# Editing a nanobody against a hemerythrin-like domain

How can a binder grip a surface that mixes acidic side chains, which are costly to take out of water, with nonpolar ones and an exposed loop? That is the problem posed by this site on a hemerythrin-like domain-containing protein from Blastopirellula. All structures and outcomes here come from a prediction model, and real binding may differ.

Target: MRETNTKPDLHQALEDFENLLETPVIPGELPDWCQSATAACTVVHEMLMRKLDDHVSIYKQIEQEDPSLESHVETMRQEDETLRIESRRFLDEFARASSLAEAAEPNEGLVEKVADGVADRAIQFVIAIRKQERAVATWYVESLERDRGDKD

Starting nanobody: QVQLQESGGGLVQAGGSLRLSCAASGNTSGIKYSGWYRQAPGKERELVAGISSSGITNYADSVKGRFTISRDNAKNTVYLQMNSLKPEDTAVYYCAVSPSRFGGVNPEYLYWGQGTQVTVSS

The two are predicted to dock like this:
């Protein structure tokens, strides 16, 4: 039996993830928080990989339309690779935090420290994704401008 | 080191309102979690409301709809607006802060204020 997957787009996935990461946790909720964070991170990962795959053709189009933007495109390609690596790392880190929280005799102090550190870095990752999406949109529009105006 | 000073407590009749303030001073730049807690005589200290550095809030079931936590980042101050007060709300109210988003889970991560008495008469 095949189920229809109605996942949010990348923008919504990032908002959901960020809101979860910023929600204060009260006693008894840590395992559920870790599980929810892992699930939200997985959605972000899936949507991000699709978006980064779409970038491949966008970058070729930017270079074709305006070859003077080649250095900007190369910078964006490098950042895309960084984002792919970081996304996989965050999946592993949230999965580890969730595993520690679900242990038979969990060390709550360790779980909290690990989860807090991962969450802090994950917020910076969300910011980096948003920055990359803005950069791609900016240079795509710039490649289509008739004027190709000075950037000074 | 952070220092916390609560104010705004007092005696109020049931159905009334109070607003508690918690002013933070010292090393405040790393605070990710602020919370209000209360302790009635003979009872354990319990969470009332928490707020993250980005303003996301969390409330104990017993106060939802009646209490509102908020913050003023410019003043490094956290507020608890308490409406529709009941005699059961009588307690010493403590402000607490933490550099951890999980400060509400582990009291060892909390820096505590001295407390302010709230007494709700029938």
């Amino acid at each position: 039996m095949r189920e229809t997957n109605t996942k949010p787009d990348l923008h919504q996935a990032l908002e959901d993830f960020e809101n979860l990461l910023e929600t204060p946790v009260i006693p008894g909720e840590l395992p559920d928080w870790c599980q929810s964070a892992t699930a939200a991170c997985t959605v972000v990962h899936e949507m991000l990989m699709r978006k980064l795959d779409d970038h491949v053709s966008i970058y070729k189009q930017i270079e074709q339309e305006d070859p003077s933007l080649e250095s900007h495109v190369e910078t964006m390609r490098q950042e895309d690779e960084t984002l792919r690596i970081e996304s996989r790392r965050f999946l592993d880190e949230f999965a580890r935090a969730s595993s520690l929280a679900e242990a038979a005799e969990p060390n709550e102090g360790l779980v909290e420290k690990v989860a807090d550190g991962v969450a802090d870095r994950a917020i910076q990752f969300v910011i980096a994704i948003r920055k990359q999406e803005r950069a791609v949109a900016t240079w795509y529009v710039e490649s289509l401008e008739r004027d190709r105006g000075d950037k000074d | 080191q952070v220092q916390l000073q609560e104010s705004g407590g007092g005696l109020v009749q049931a159905g009334g309102s109070l607003r508690l303030s918690c002013a933070a001073s010292g090393n405040t730049s790393g605070i990710k979690y602020s919370g209000w807690y209360r302790q009635a005589p003979g009872k354990e200290r319990e969470l009332v409301a928490g707020i993250s550095s980005s303003g996301i809030t969390n409330y104990a079931d017993s106060v939802k709809g009646r209490f509102t936590i908020s913050r003023d980042n410019a003043k490094n101050t956290v507020y608890l607006q308490m409406n529709s007060l009941k005699p059961e709300d009588t307690a010493v109210y403590y402000c607490a802060v933490s550099p951890s988003r999980f400060g509400g889970v582990n009291p060892e991560y909390l820096y505590w204020g001295q407390g302010t008495q709230v007494t709700v008469s029938s």

Residues are numbered sequentially along each chain, not by an antibody scheme. Edits are always in the nanobody, and each mutant is compared with the baseline, the best design so far. The starting design has no reliable pose on the target.

## 1. S52D and R101N

S52D in CDR2 and R101N in CDR3 together come out behind in the prediction. Both make the binder more negative, which may suit an acidic site poorly, but neither design docks reliably enough to show a cause. Both edits are dropped.

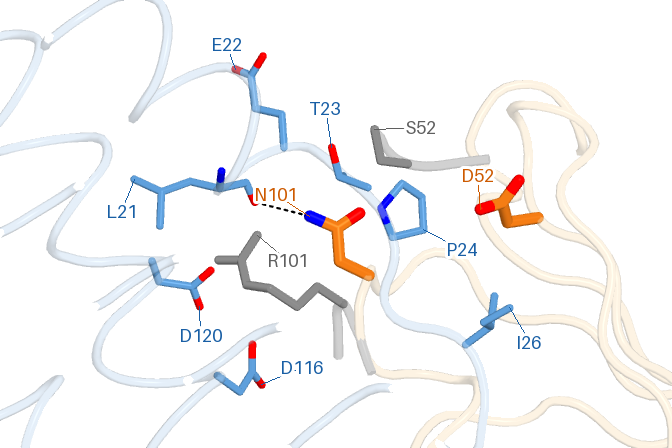
R101N and S52D near target E22, D116 and D120, with old side chains gray, new ones orange and target residues blue. Each close-up shows one of several predicted models, with close polar atoms joined by dashes; the text follows the consensus of the predictions, so the two can differ.

## 2. F102V and E108S

Combining F102V and E108S in CDR3 is predicted to weaken binding. The binder still finds no settled pose, so contacts cannot say which edit is responsible. The baseline stays.

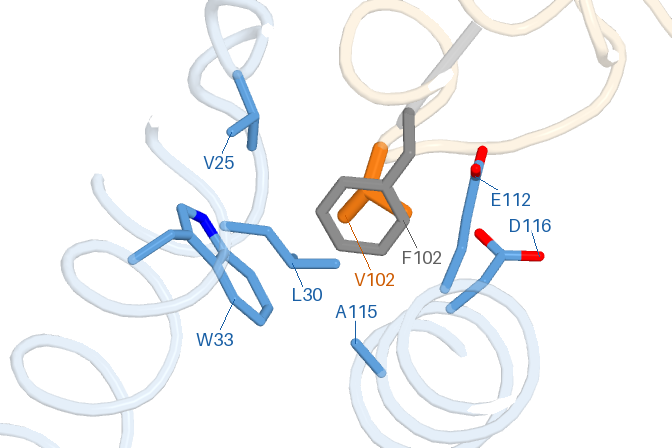
F102V near target V25, L30 and W33.

## 3. Y33V, S100R and G103T

With Y33V in CDR1 and S100R and G103T in CDR3, predicted binding is improved. A credible pose appears: V33 rests against target P24, R100 grazes target D116, and T103 makes no consistent contact. A compact valine may fit the proline ring better than tyrosine, though no edit is isolated. All three are kept.

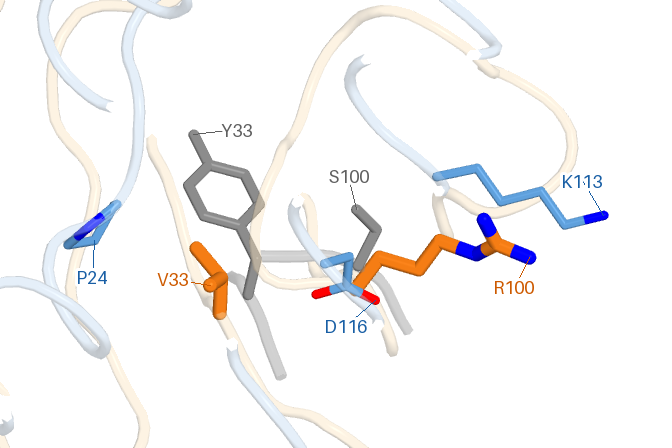
Y33V and S100R with target P24, K113 and D116.

## 4. I56G and V105R

I56G in CDR2 with V105R in CDR3 is predicted to weaken binding. I56 lay against target N19, E22 and T23, and V105 against target E112; now the pose becomes uncertain. Losing nonpolar packing may outweigh any attraction between arginine and the acids. Neither edit is kept.

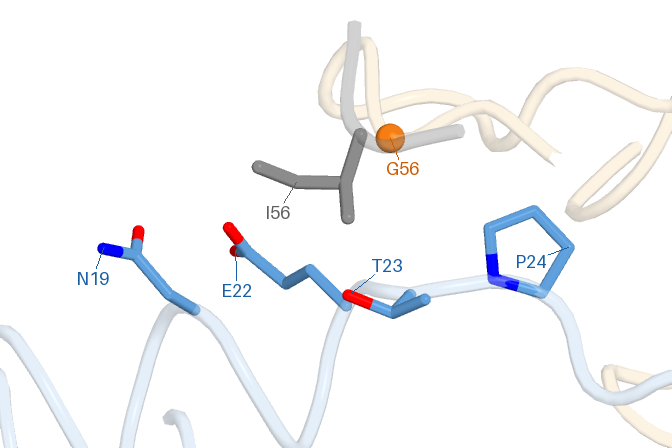
I56G beside target N19, E22 and T23.

## 5. I56Q and F102Y

I56Q plus F102Y leaves predicted binding essentially unchanged. Q56 keeps isoleucine's partners, but the pose shifts. F102 touched target V25, L30, W33, E112, A115 and D116, whereas Y102 lies on target I123, perhaps because its hydroxyl suits the old spot poorly. Binder K32 also loses its salt bridge to target D120. The baseline stands.

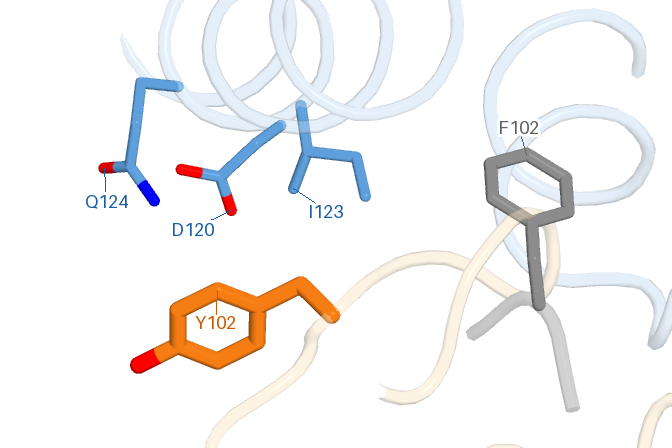
F102Y near target D120, I123 and Q124, with the old binder laid onto the new pose.

## 6. S54P and V105L

The modelled interface improves with S54P in CDR2 and V105L in CDR3. P54 trades a hydrogen bond to target E22 for packing, while binder S52 gains a bond to that residue's backbone. Leucine reaches beyond target E112 to P27 and L30. A stiffer CDR2 or the added nonpolar contact could explain the gain, and both edits carry forward.

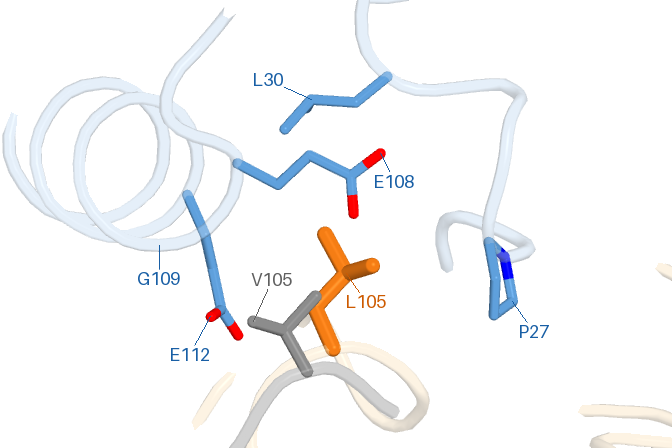
V105L with target P27, L30 and E112.

## 7. F102I

F102I is predicted to strengthen binding. Isoleucine keeps target V25, W33, A115 and D116, gives up L30 and E112, and adds L21 and A119. Its backbone now hydrogen-bonds to the target's V25 backbone and to D116, which binder T103 also engages. The smaller side chain seems to let CDR3 settle close enough for these bonds, despite some losses elsewhere. This becomes the baseline.

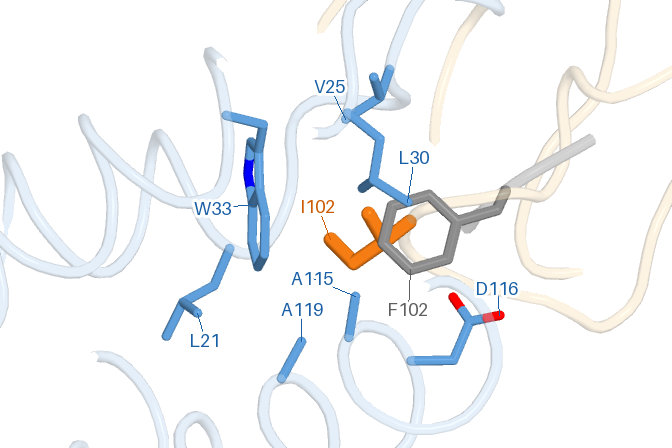
F102I among target L21, V25, W33, A115, D116 and A119.

## 8. N58L and L105F

Predicted binding barely changes with N58L in CDR2 and L105F. N58 hydrogen-bonded to the target's P24 backbone and packed against I26; leucine only brushes I26. Binder L105, by now resting on target P24, gives way to a ring that also reaches I26, while framework L47 loses that contact. Gains and losses may cancel, and neither edit is retained.

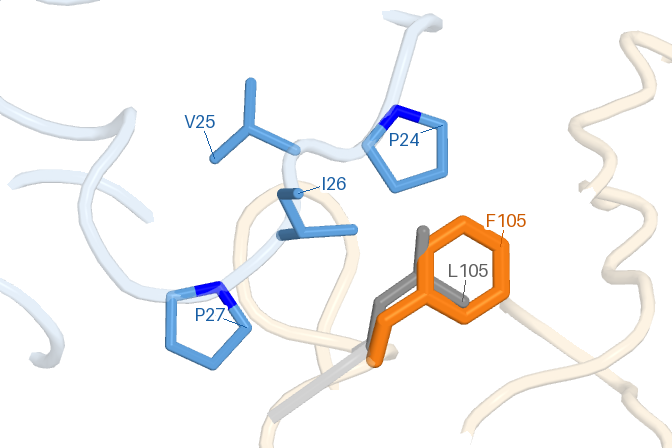
L105F beside target P24 and I26.

## 9. N58Y and P107Y

The mutant carrying N58Y and the CDR3 edit P107Y comes out behind in the prediction. Y58 lies on target T23 and P24 without asparagine's hydrogen bond or I26 contact. P107 only grazed target P27, and Y107 finds no lasting partner. Removing the proline may loosen CDR3, though either edit could be responsible. Both are discarded.

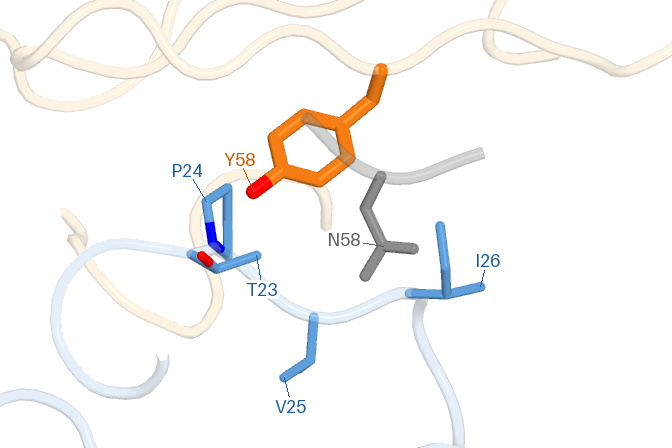
N58Y along target T23, P24 and I26.

## 10. V33P and L105I

With V33P and L105I, the modelled interface deteriorates sharply. Both original residues rested on target P24, and the mutant has no dependable pose. Proline removes a backbone NH and isoleucine branches closer to the backbone than leucine, so either might disturb the fit. The baseline is retained.

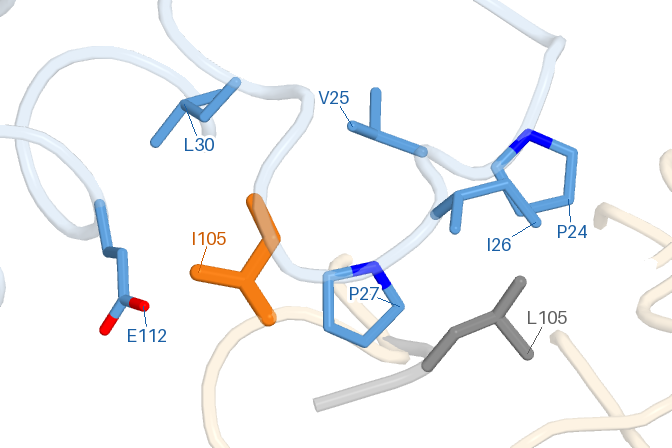
L105I near target P24 and P27, with the mutant laid onto the earlier design's pose.

## 11. N58V

N58V alone leaves predicted binding about the same. Valine gives up the hydrogen bond to target P24 and the packing on I26, only skimming T23 and P24. That bond therefore looks dispensable, but the edit is not adopted here.

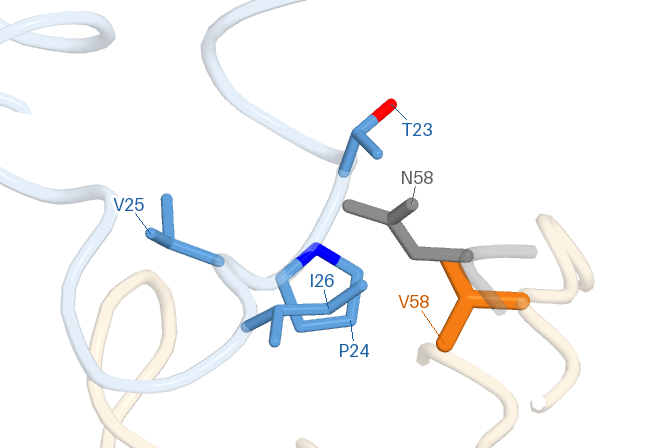
N58V next to target T23, P24 and I26.

## 12. Y59N and I102V

Y59N in CDR2 with I102V comes out ahead in the prediction. Position 59 only grazes target I26, before and after. V102 lets go of target L21 and A119 but keeps its other packing and its backbone hydrogen bonds. The contacts do not explain the gain. Valine also appeared in mutant 2, with a different partner edit and no settled pose, so context evidently matters. Both edits are kept.

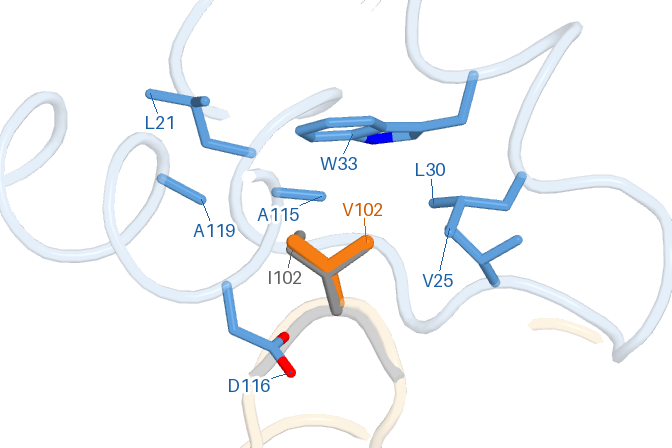
I102V among target V25, W33, A115 and D116.

## 13. N58V and Y109G

Pairing N58V with Y109G in CDR3 is predicted to strengthen binding. V58 keeps target I26 but loses T23 and the P24 hydrogen bond. Glycine gives up tyrosine's packing and hydrogen bond with target E112. Binder T103 gains target L30, while R100 loses its salt bridge to target D116. Since N58V was neutral on an earlier baseline, Y109G may be the contributor, perhaps by letting CDR3 resettle. Both carry forward.

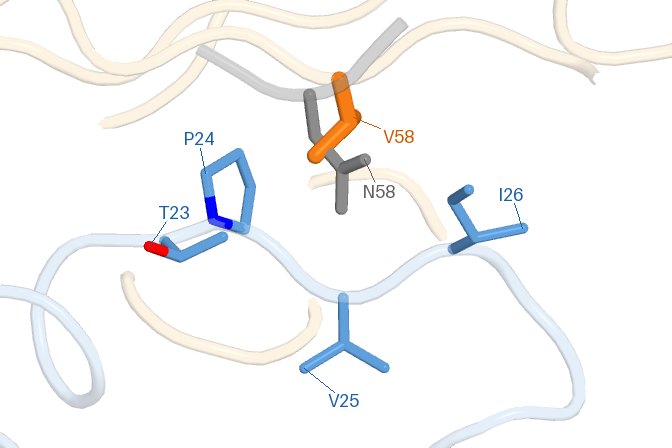
N58V beside target T23, P24 and I26.

## 14. T103G and L105I

Predicted binding is greatly reduced by T103G with L105I. T103 packed on target L30, E112 and D116, hydrogen-bonding to D116 through both backbone and side chain; glycine just brushes target V25 and E112. Position 105 moves from target P24 to P27, and binder V102 loses its backbone bond to target V25. CDR3 appears to lose its anchoring, although L105I, shared with mutant 10, could matter as much as T103G. Neither is kept.

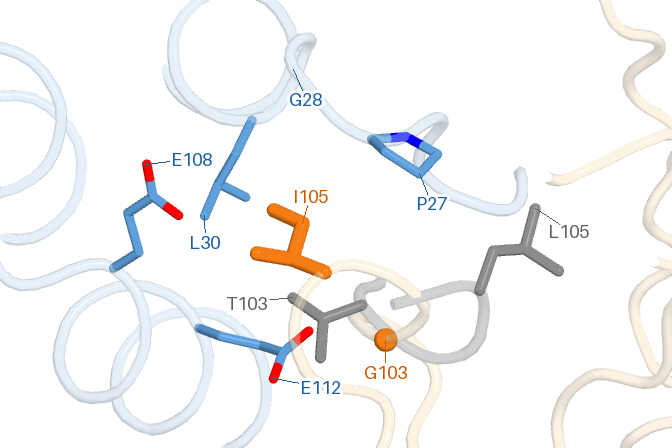
L105I and T103G near target P27, L30 and E112, with the old binder laid onto the new pose.

## 15. S52F

S52F is predicted to weaken binding severely. Phenylalanine still touches target P24 but cannot make serine's hydrogen bond to the E22 backbone. Binder P54 loses its packing on target E22, and R101 loses its salt bridge there and its contact with target A119. The ring probably pries this region apart, and serine stays.

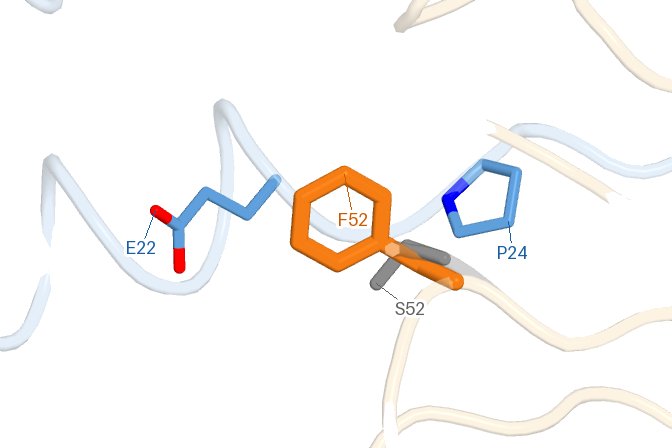
S52F with target E22 and P24.

## 16. I51A and N106P

I51A in CDR2 and N106P in CDR3 come out behind in the prediction. Position 51 hardly touches target P24 either way, while P106 exchanges a hydrogen bond to target E112 for packing on P27. The cost could lie in proline's rigid backbone or in poorer packing within the nanobody. The baseline holds.

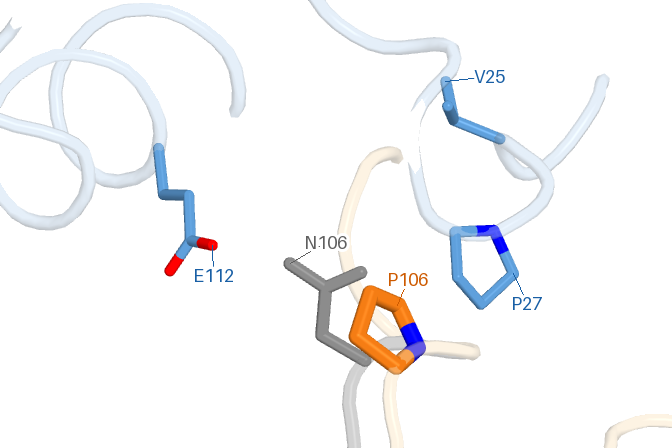
N106P near target V25, P27 and E112.

## 17. N106V

With N106V, predicted binding is roughly unchanged. Valine loses the hydrogen bond to target E112 and only skims P27 and E112, while binder R100 and R101 lose packing on target D116 and A119, respectively. The bond seems inessential, so its loss alone probably does not explain mutant 16. The edit is not kept.

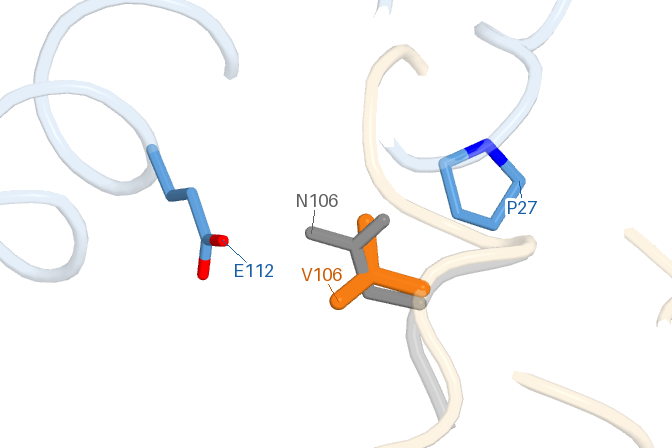
N106V beside target P27 and E112.

## The resulting design

Mutant 13 is the best overall, with a confidently modelled interface and predicted binding far better than the start. It carries Y33V, S54P, N58V, Y59N, S100R, F102V, G103T, V105L and Y109G.

Final nanobody: QVQLQESGGGLVQAGGSLRLSCAASGNTSGIKVSGWYRQAPGKERELVAGISSPGITVNADSVKGRFTISRDNAKNTVYLQMNSLKPEDTAVYYCAVSPRRVTGLNPEGLYWGQGTQVTVSS

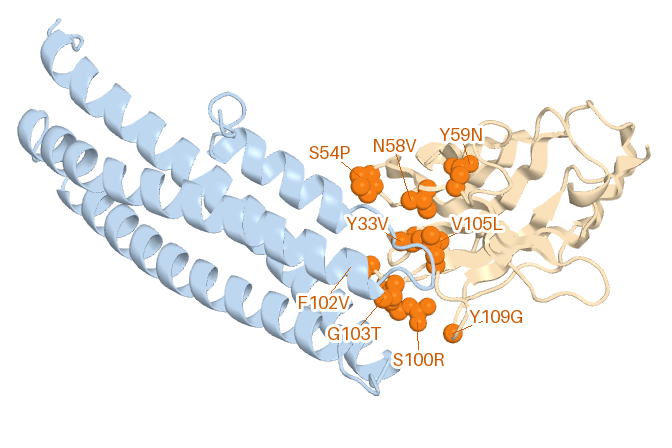
The final complex, with the target pale blue, the binder pale orange and side chains that differ from the start as orange spheres.

## What this target wants

The predictions favor a compact, branched hydrophobic residue at binder position 102, against target V25, W33 and A115, with its backbone bonded to V25 and D116. Beside it, binder T103 supplies further hydrogen bonds to target D116, and R101 bridges target E22 and D120.

Along the target loop, they favor a small hydrogen-bond donor at binder position 52 for the E22 backbone, surrounded by nonpolar packing: binder V33 and L105 on target P24, L47 and V58 on target I26, and P54 and I56 on target E22. The hydrogen bonds from binder positions 58, 106 and 109 appear optional.

The clearest thing to avoid is a bulky ring at position 52. Proline at 33, glycine at 103 and isoleucine at 105 also warrant caution, though their large predicted losses all come from paired edits.